The target was a DGC domain protein.

Target sequence: MRKKDLPIVYSCSGCSSAAQTANSVAIKMDRESIAEMSCIAGVGGDVKPLVDTAKSGRDIIAIDGCPLACCKNVLARHDVKPKHHFDLSHFKIPKRKGQDPDPTNVYHAYDQVLANILQR

Starting nanobody (VHH), numbered sequentially along the chain: QWQLVESGGGLVQAGGSLRLSCTASGFTVRDKLMAWYRQTAGNEREWVAFIYLDGIQNYAKSVKGRFTISRDNAKNTVYLQMNSLKPEDTAVYYCATIRRERPGRIASLYWGQGTPVTVSS

Folding the sequences together gives this model.
């Protein structure tokens, strides 16, 4: 299976435990072949091949660690609307500056994201 | 063609146990995320359990500690062991997996026909 046959997942990658949880969830989706993780920083930096990927017509899942929605807003600069957007603050995952993600929170967030996108 | 066939449902008294089976054909359960969902009358199907490609298992909060998902790759079968059953567990139970119908799209769930479970008080 080619990775380009998968939907795309983007995550924020800020310093907080919630942002790092979002990143870890996206990585797990990629490793489990649920989605291909792509580089949100490249989209934010207007790097053409990465913007082209975001605009490819593939389904997009965007995962943010908090209501600032940095990942969603980066996509919006290029008129890209994700099919699903998740804000991990709604998953009762605490935001802690300068702390690594708790593995239990990563699995909790992953299960919630996965159940949500597949349930439809 | 893919097929998922659930069995093992029935009537059981509260506190009892049942084991559901889901036998797959057309694909290998080892290579797929496998799931159990359930549906009570008048409600949408709700997630019960996942077993991931790496063998990690996760459960809905309402069943954690009572239900166990497993798979037997030699029999191409997924199980749901249900212990300490409650009347609230009464539902039609569905085996499911992901099926990718279009390149670049989020996969949809492919369902079995379901097996009814009734837990009497």
């Amino acid at each position: 299976m080619r990775k380009k046959d998968l939907p795309i997942v983007y995550s924020c990658s800020g310093c907080s435990s919630a942002a790092q949880t979002a990143n870890s969830v996206a990585i797990k989706m990629d490793r489990e072949s649920i989605a291909e993780m792509s580089c949100i920083a490249g989209v934010g930096g207007d790097v053409k091949p990465l913007v082209d990927t975001a605009k490819s017509g593939r389904d997009i899942i965007a995962i943010d660690g908090c209501p600032l929605a940095c990942c969603k807003n980066v996509l919006a600069r290029h008129d890209v609307k994700p099919k699903h957007h998740f804000d991990l603050s709604h998953f009762k995952i605490p935001k802690r500056k300068g702390q690594d993600p708790d593995p239990t929170n990563v699995y909790h967030a992953y299960d919630q994201v996965l159940a949500n996108i597949l349930q439809r | 063609q893919w097929q998922l066939v659930e069995s093992g449902g029935g009537l059981v008294q509260a506190g009892g146990s049942l084991r559901l089976s889901c036998t797959a054909s057309g694909f290998t359960v080892r290579d797929k995320l496998m799931a159990w969902y359930r549906q009570t009358a008048g409600n949408e199907r709700e997630w019960v359990a996942f077993i991931y490609l790496d063998g990690i298992q996760n459960y809905a909060k309402s069943v954690k500690g009572r239900f166990t998902i497993s798979r037997d790759n030699a029999k191409n079968t997924v199980y749901l062991q249900m212990n300490s059953l409650k009347p609230e567990d009464t539902a039609v139970y569905y085996c499911a997996t992901i099926r990718r119908e279009r390149p670049g799209r989020i996969a949809s769930l492919y369902w079995g026909q379901g097996t009814p479970v009734t837990v009497s008080s």

Nothing here was measured experimentally; all structures and binding effects are computational predictions.

## Design 1

For P103R with A107M, predicted binding to the target was far lower than for the starting nanobody. In CDR3, Pro103 had rested against target Asp5, while Ala107 only grazed target Leu118. The variant could not be placed reliably on the target, so contacts did not explain the loss. The start remained the parent, meaning the best design so far.

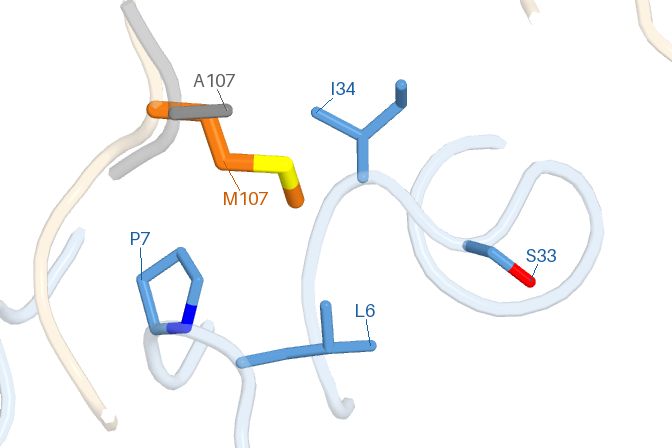
A107M near target Leu6, Pro7, Ser33 and Ile34, with the old side chain gray, the new one orange and target residues blue. Each close-up shows one of several predicted models, with close polar atoms joined by dashes; the description keeps to bonds found in a majority of the models.

## Design 2

When I56M and I98V were introduced, the complex was predicted to be tighter. In CDR2, Met56 kept isoleucine's contact with target Tyr107. In CDR3, the smaller Val98 retained target Leu118 and also reached Ile34.

Binder Phe50, Tyr52 and Leu53 gained packing against target Asp111, Tyr107 and Glu32, respectively, although binder Tyr52 left target Leu114 and framework Arg45 lost a backbone hydrogen bond to target Gln119. The interface may have settled into a better fit, but neither mutation could be credited alone. This design became the parent.

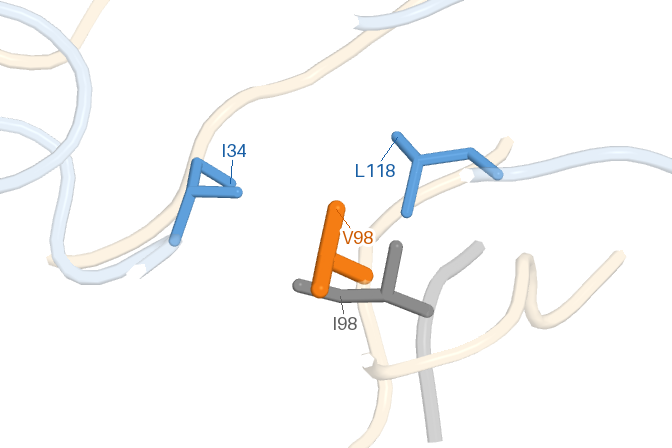
I98V beside target Ile34 and Leu118.

## Design 3

Carrying G104D and L109W, the binder was predicted to bind far worse than the parent. In CDR3, Gly104 had made backbone-to-backbone hydrogen bonds with target Asp5 and Asp59, and Leu109 had lain against target Leu118. No dependable pose emerged. An aspartate could have disturbed that backbone pairing between acidic residues, or the tryptophan could have been too bulky.

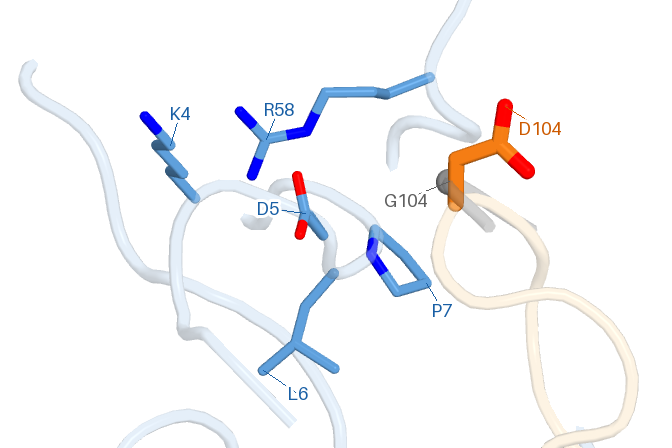
G104D among target Lys4, Asp5, Leu6, Pro7 and Arg58.

## Design 4

Y52T with L109P greatly weakened predicted binding. In CDR2, Tyr52 had contacted target Glu32, Tyr107 and Tyr110 and hydrogen-bonded to Asp111. The new placement was uncertain, but threonine was probably too short to span those partners. Proline may also have distorted CDR3 where Leu109 had met target Leu118.

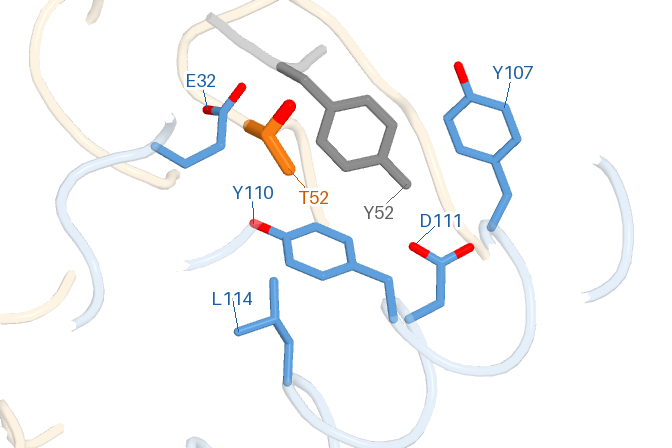
Y52T with target Glu32, Tyr107, Tyr110, Asp111 and Leu114.

## Design 5

For M56T with R105E, computed binding was far lower. Binder Thr56 only brushed target Tyr107 and Lys28. In CDR3, Arg105 had formed a salt bridge with target Asp59, whereas Glu105 hardly reached it, and Val98 also lost target Ile34. Charge repulsion and reduced packing were both plausible causes.

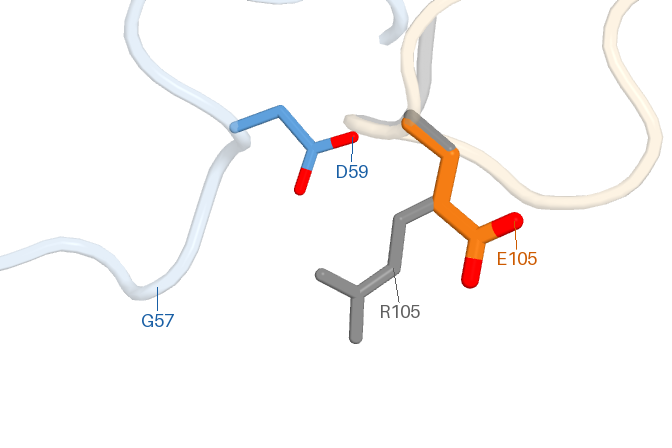
R105E beside target Gly57 and Asp59.

## Design 6

When L53Y and P103N were introduced, the modelled complex was much weaker. Binder Leu53 had held target Glu32 through packing and a backbone hydrogen bond, and binder Pro103 had touched target Asp5. Removing proline may have loosened CDR3, but without a trustworthy pose the cause stayed open.

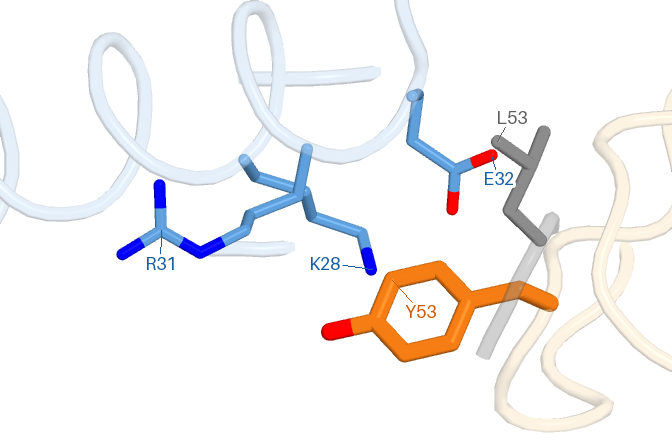
L53Y near target Lys28, Arg31 and Glu32.

## Design 7

Carrying G104Y and L109E, the binder was expected to bind far worse than the parent, and its position on the target was unresolved. As in design 3, both the backbone-pairing glycine and the leucine facing target Leu118 were replaced. Position 104 may have had little room for a side chain, and glutamate was a poor chemical match for a leucine partner.

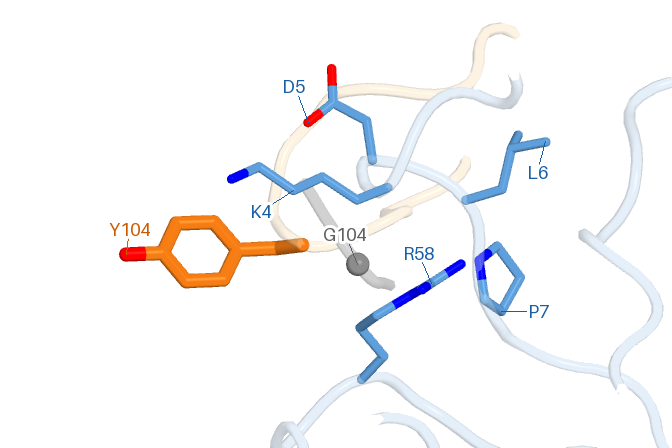
G104Y laid onto the parent's pose, with target Lys4, Asp5, Leu6, Pro7 and Arg58.

## Design 8

L33V with F50Y sharply weakened computed binding. In CDR1, Val33 packed against target Glu32, which leucine had only skimmed. In CDR2, Tyr50 kept phenylalanine's contacts with target Asp111 and Leu114. These contacts did not account for the loss, though burying the added hydroxyl was one possible cost.

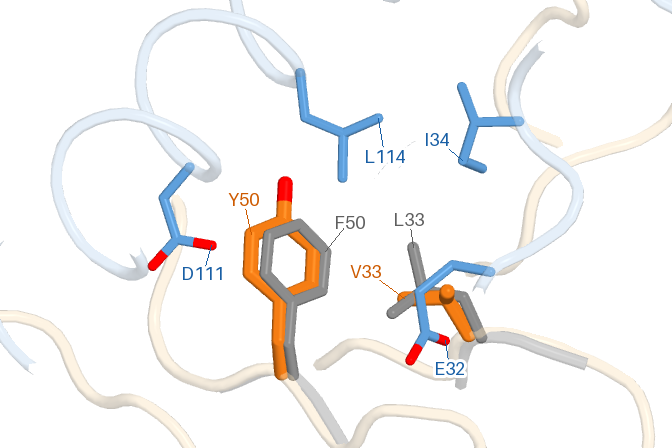
F50Y and L33V with target Glu32, Ile34, Asp111 and Leu114.

## Design 9

For N58Y with V98F, predicted binding was much lower. In CDR2, Asn58 had hydrogen-bonded to target Asp111, while binder Val98 had fitted against target Ile34 and Leu118. The variant had no reliable binding geometry; either aromatic ring might have crowded a site that accommodated the smaller residue.

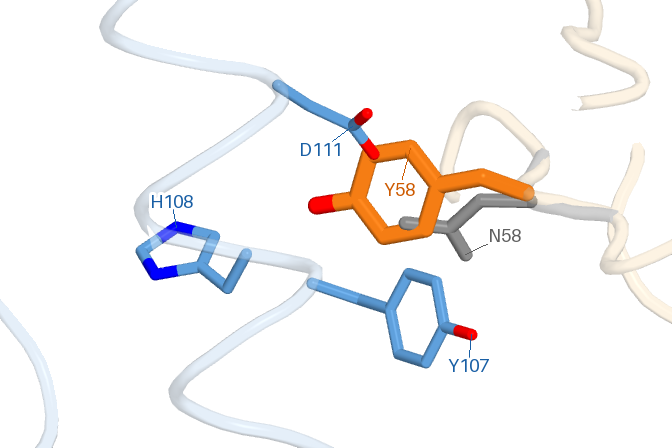
N58Y laid onto the parent's pose, beside target Tyr107, His108 and Asp111.

## Design 10

When L53F and R100N were introduced, the predicted complex was tighter. In CDR2, Phe53 preserved the packing and backbone hydrogen bond with target Glu32 and extended to Arg31. In CDR3, Asn100 touched target Met1, giving up arginine's contact with target Leu6 and its hydrogen bond to the Ser33 backbone.

Binder Asp54 gained a hydrogen bond to target Tyr107 and no longer sat close to the like-charged Glu32. Binder Leu33 now packed against that glutamate, while binder Trp47 and Asn58 lost packing with target Asp111. Broader contact and less repulsion may have outweighed the losses. Both mutations were carried forward.

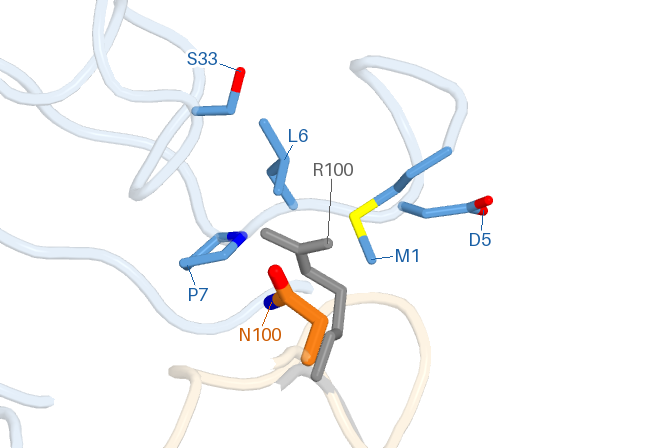
R100N with target Met1, Asp5, Leu6, Pro7 and Ser33.

## Design 11

Carrying Y52R and M56L, the binder was predicted to bind far worse than its new parent. Binder Arg52 formed a salt bridge with target Asp111 and retained Tyr110, and binder Leu56 still met target Tyr107. However, binder Phe53 lost target Arg31 and its hydrogen bond to Glu32, and binder Leu33 lost that glutamate too. The salt bridge apparently did not make up for the disturbance nearby.

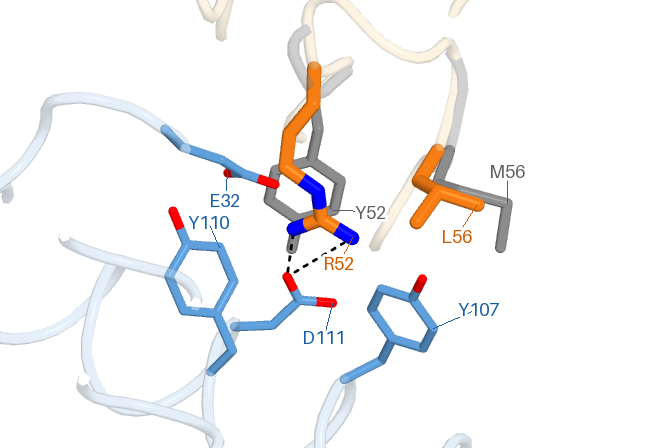
Y52R and M56L, with the parent laid onto the new pose, near target Glu32, Tyr107, Tyr110 and Asp111.

## Design 12

F53R with R105E greatly weakened modelled binding and left no credible pose. Binder Phe53 had covered target Arg31 and Glu32; binder Arg105 had paired with target Asp59 and hydrogen-bonded to the Gly57 backbone. R105E had also appeared in design 5, which cast suspicion on the charge reversal without isolating it.

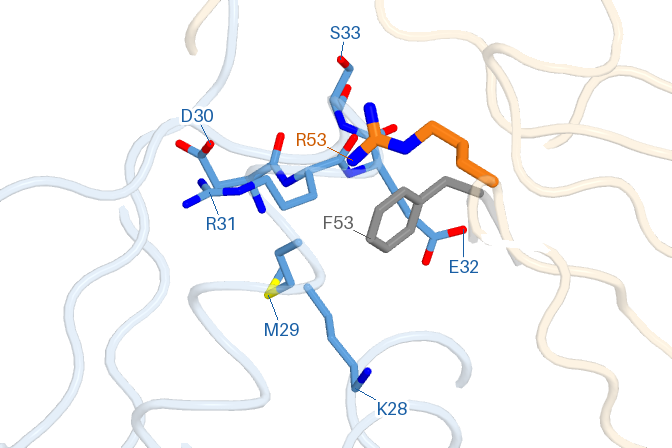
F53R laid onto the parent's pose, along target Lys28 through Ser33.

## Design 13

For A107Y with S108D, expected binding was far lower. In CDR3, Ala107 had only grazed target Ile117 and Leu118, and Ser108 had no consistent target contact. The variant could not be positioned with confidence, leaving the loss unexplained, though crowding or a changed loop shape was possible.

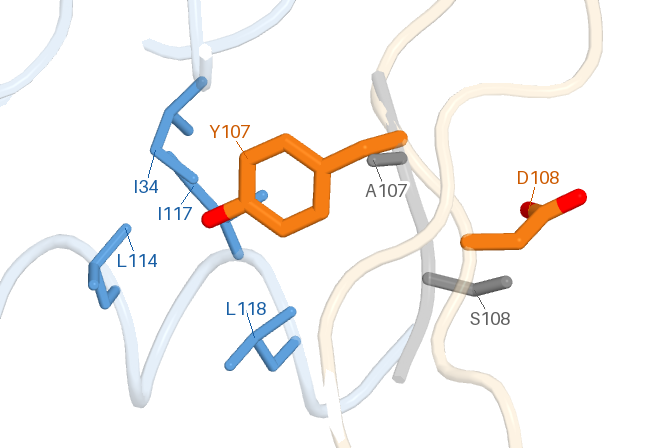
A107Y and S108D near target Ile34, Leu114, Ile117 and Leu118.

## Design 14

When V98L and I106V were introduced, the computed complex was much weaker. Binder Leu98 retained target Ile34 and Leu118. In CDR3, Val106 kept target Pro7 and Asp59, including the backbone hydrogen bond, but lost isoleucine's reach to target Ile61, Lys83, His84 and Ile117. Binder Leu33 and Phe50 also lost packing against target Glu32 and Asp111, respectively. An underfilled pocket at 106 seemed likely, although Leu98 could have contributed.

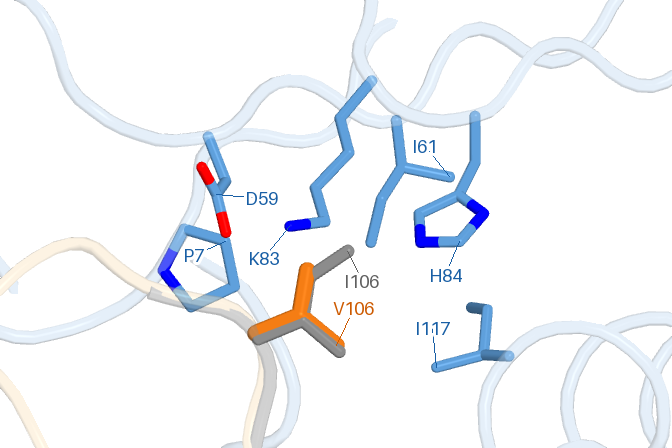
I106V among target Pro7, Asp59, Ile61, Lys83, His84 and Ile117.

## Design 15

Carrying F53R and N58R, the binder was predicted to bind better than the parent. Binder Arg53 gave up target Arg31, kept both interactions with Glu32 and added a hydrogen bond to Ser33. Binder Arg58 replaced asparagine's hydrogen bond to target Asp111 with a salt bridge, and lay against both that residue and target Tyr107.

Binder Asp54 gained a backbone hydrogen bond to target Glu32 and framework Trp47 regained target Asp111, while binder Leu33 and Phe50 lost their respective packing against those residues. The arginines plausibly suited this acidic surface, and F53R was evidently tolerable in this pairing despite design 12. This design became the parent.

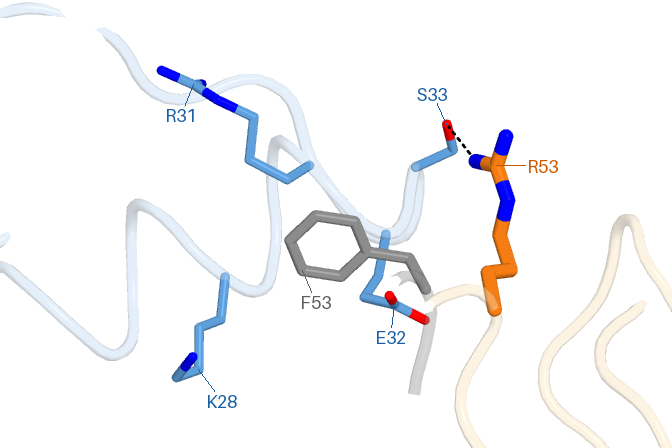
F53R beside target Lys28, Arg31, Glu32 and Ser33.

## Design 16

Y52F with I106L weakened predicted binding. Binder Phe52 kept target Tyr110 and Leu114, exchanged Tyr107 for Glu32 and lost the hydrogen bond to Asp111. Binder Leu106 kept isoleucine's contacts and added target Lys83 and His84, while binder Asp54 lost its backbone bond to target Glu32. The missing hydroxyl was a reasonable explanation, though leucine's different shape could also have mattered.

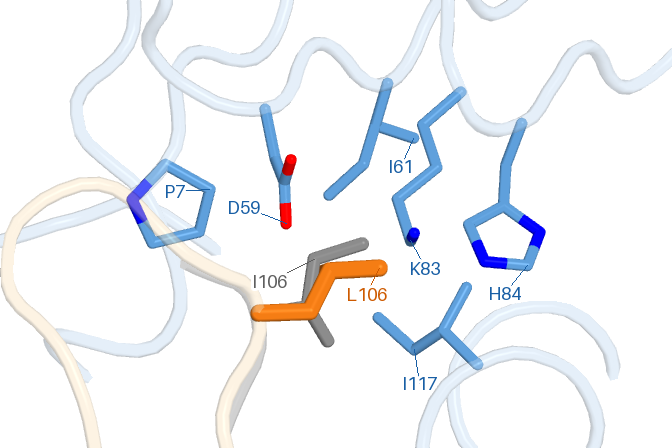
I106L among target Pro7, Asp59, Ile61, Lys83, His84 and Ile117.

## Design 17

For Y52P with L109I, modelled binding was far lower. Binder Ile109 still met target Leu118, but binder Pro52 merely brushed target Glu32, losing tyrosine's contacts with Tyr107, Tyr110, Asp111 and Leu114. The nanobody shifted, and its Arg53 stopped packing against target Glu32. Losing the ring and constraining the CDR2 backbone probably both hurt.

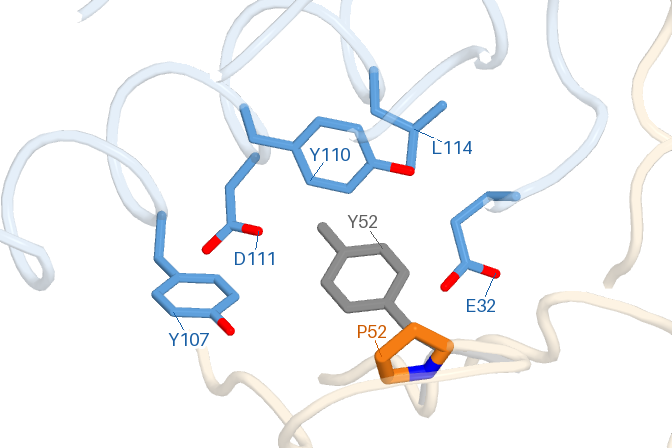
Y52P with target Glu32, Tyr107, Tyr110, Asp111 and Leu114.

## Design 18

When R105K and L109G were introduced, the complex was predicted to be weaker. Binder Lys105 preserved the salt bridge to target Asp59 but lost the hydrogen bond to the Gly57 backbone, and binder Gly109 scarcely reached target Leu118. Binder Asp54 lost its backbone bond to target Glu32, and binder Ile106 lost target Ile117. Framework Tyr37 picked up target Ala115 and Leu118, apparently without compensating fully.

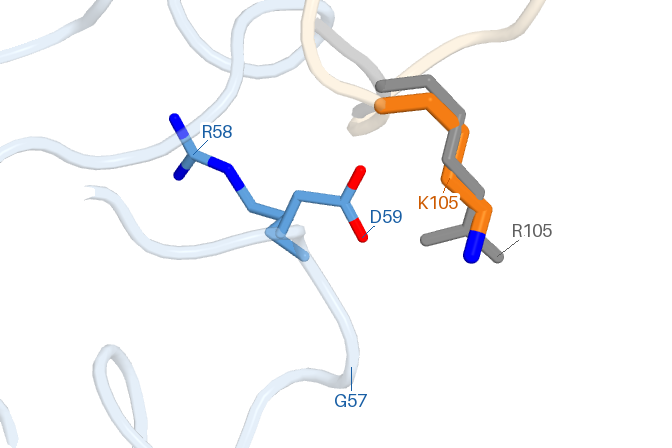
R105K beside target Gly57, Arg58 and Asp59.

## Final design and target preferences

Design 15 ranked best overall, carrying L53R, I56M, N58R, I98V and R100N relative to the start. Its predicted binding was far better than the start's, and its interface was modelled with moderate confidence.

Final sequence: QWQLVESGGGLVQAGGSLRLSCTASGFTVRDKLMAWYRQTAGNEREWVAFIYRDGMQRYAKSVKGRFTISRDNAKNTVYLQMNSLKPEDTAVYYCATVRNERPGRIASLYWGQGTPVTVSS

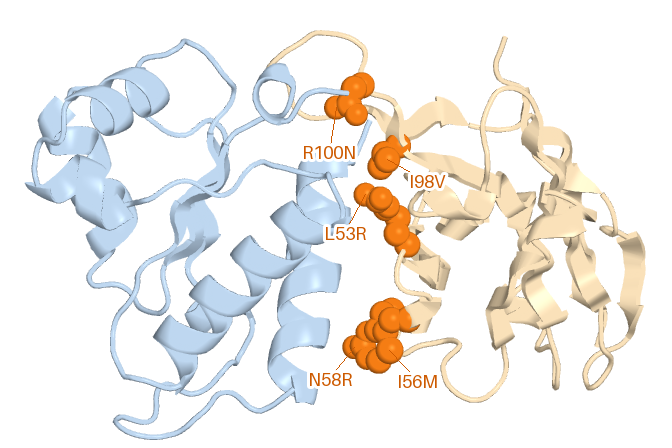
The final complex, with the target pale blue, the binder pale orange and side chains that differ from the start as orange spheres.

Because mutations came in pairs, preferences at single positions remained inferences. In CDR2, the predictions favored a tyrosine at 52 that both packed against the target helix and hydrogen-bonded to its Asp111. Around it, they favored arginines at 53 and 58 facing target Glu32 and Asp111, phenylalanine at 50 against target Leu114, and a long nonpolar side chain at 56 against target Tyr107.

In CDR3, they favored a compact valine at 98, glycine at 104 for backbone pairing, and arginine at 105 opposite target Asp59. Isoleucine at 106 suited the pocket lined by target Pro7, Ile61 and Ile117, and leucine at 109 suited target Leu118. The predictions argued against replacing binder Tyr52 or Gly104, placing acidic residues at 105 or 109, shortening 56, 106 or 109, and adding bulk at 98 or 107.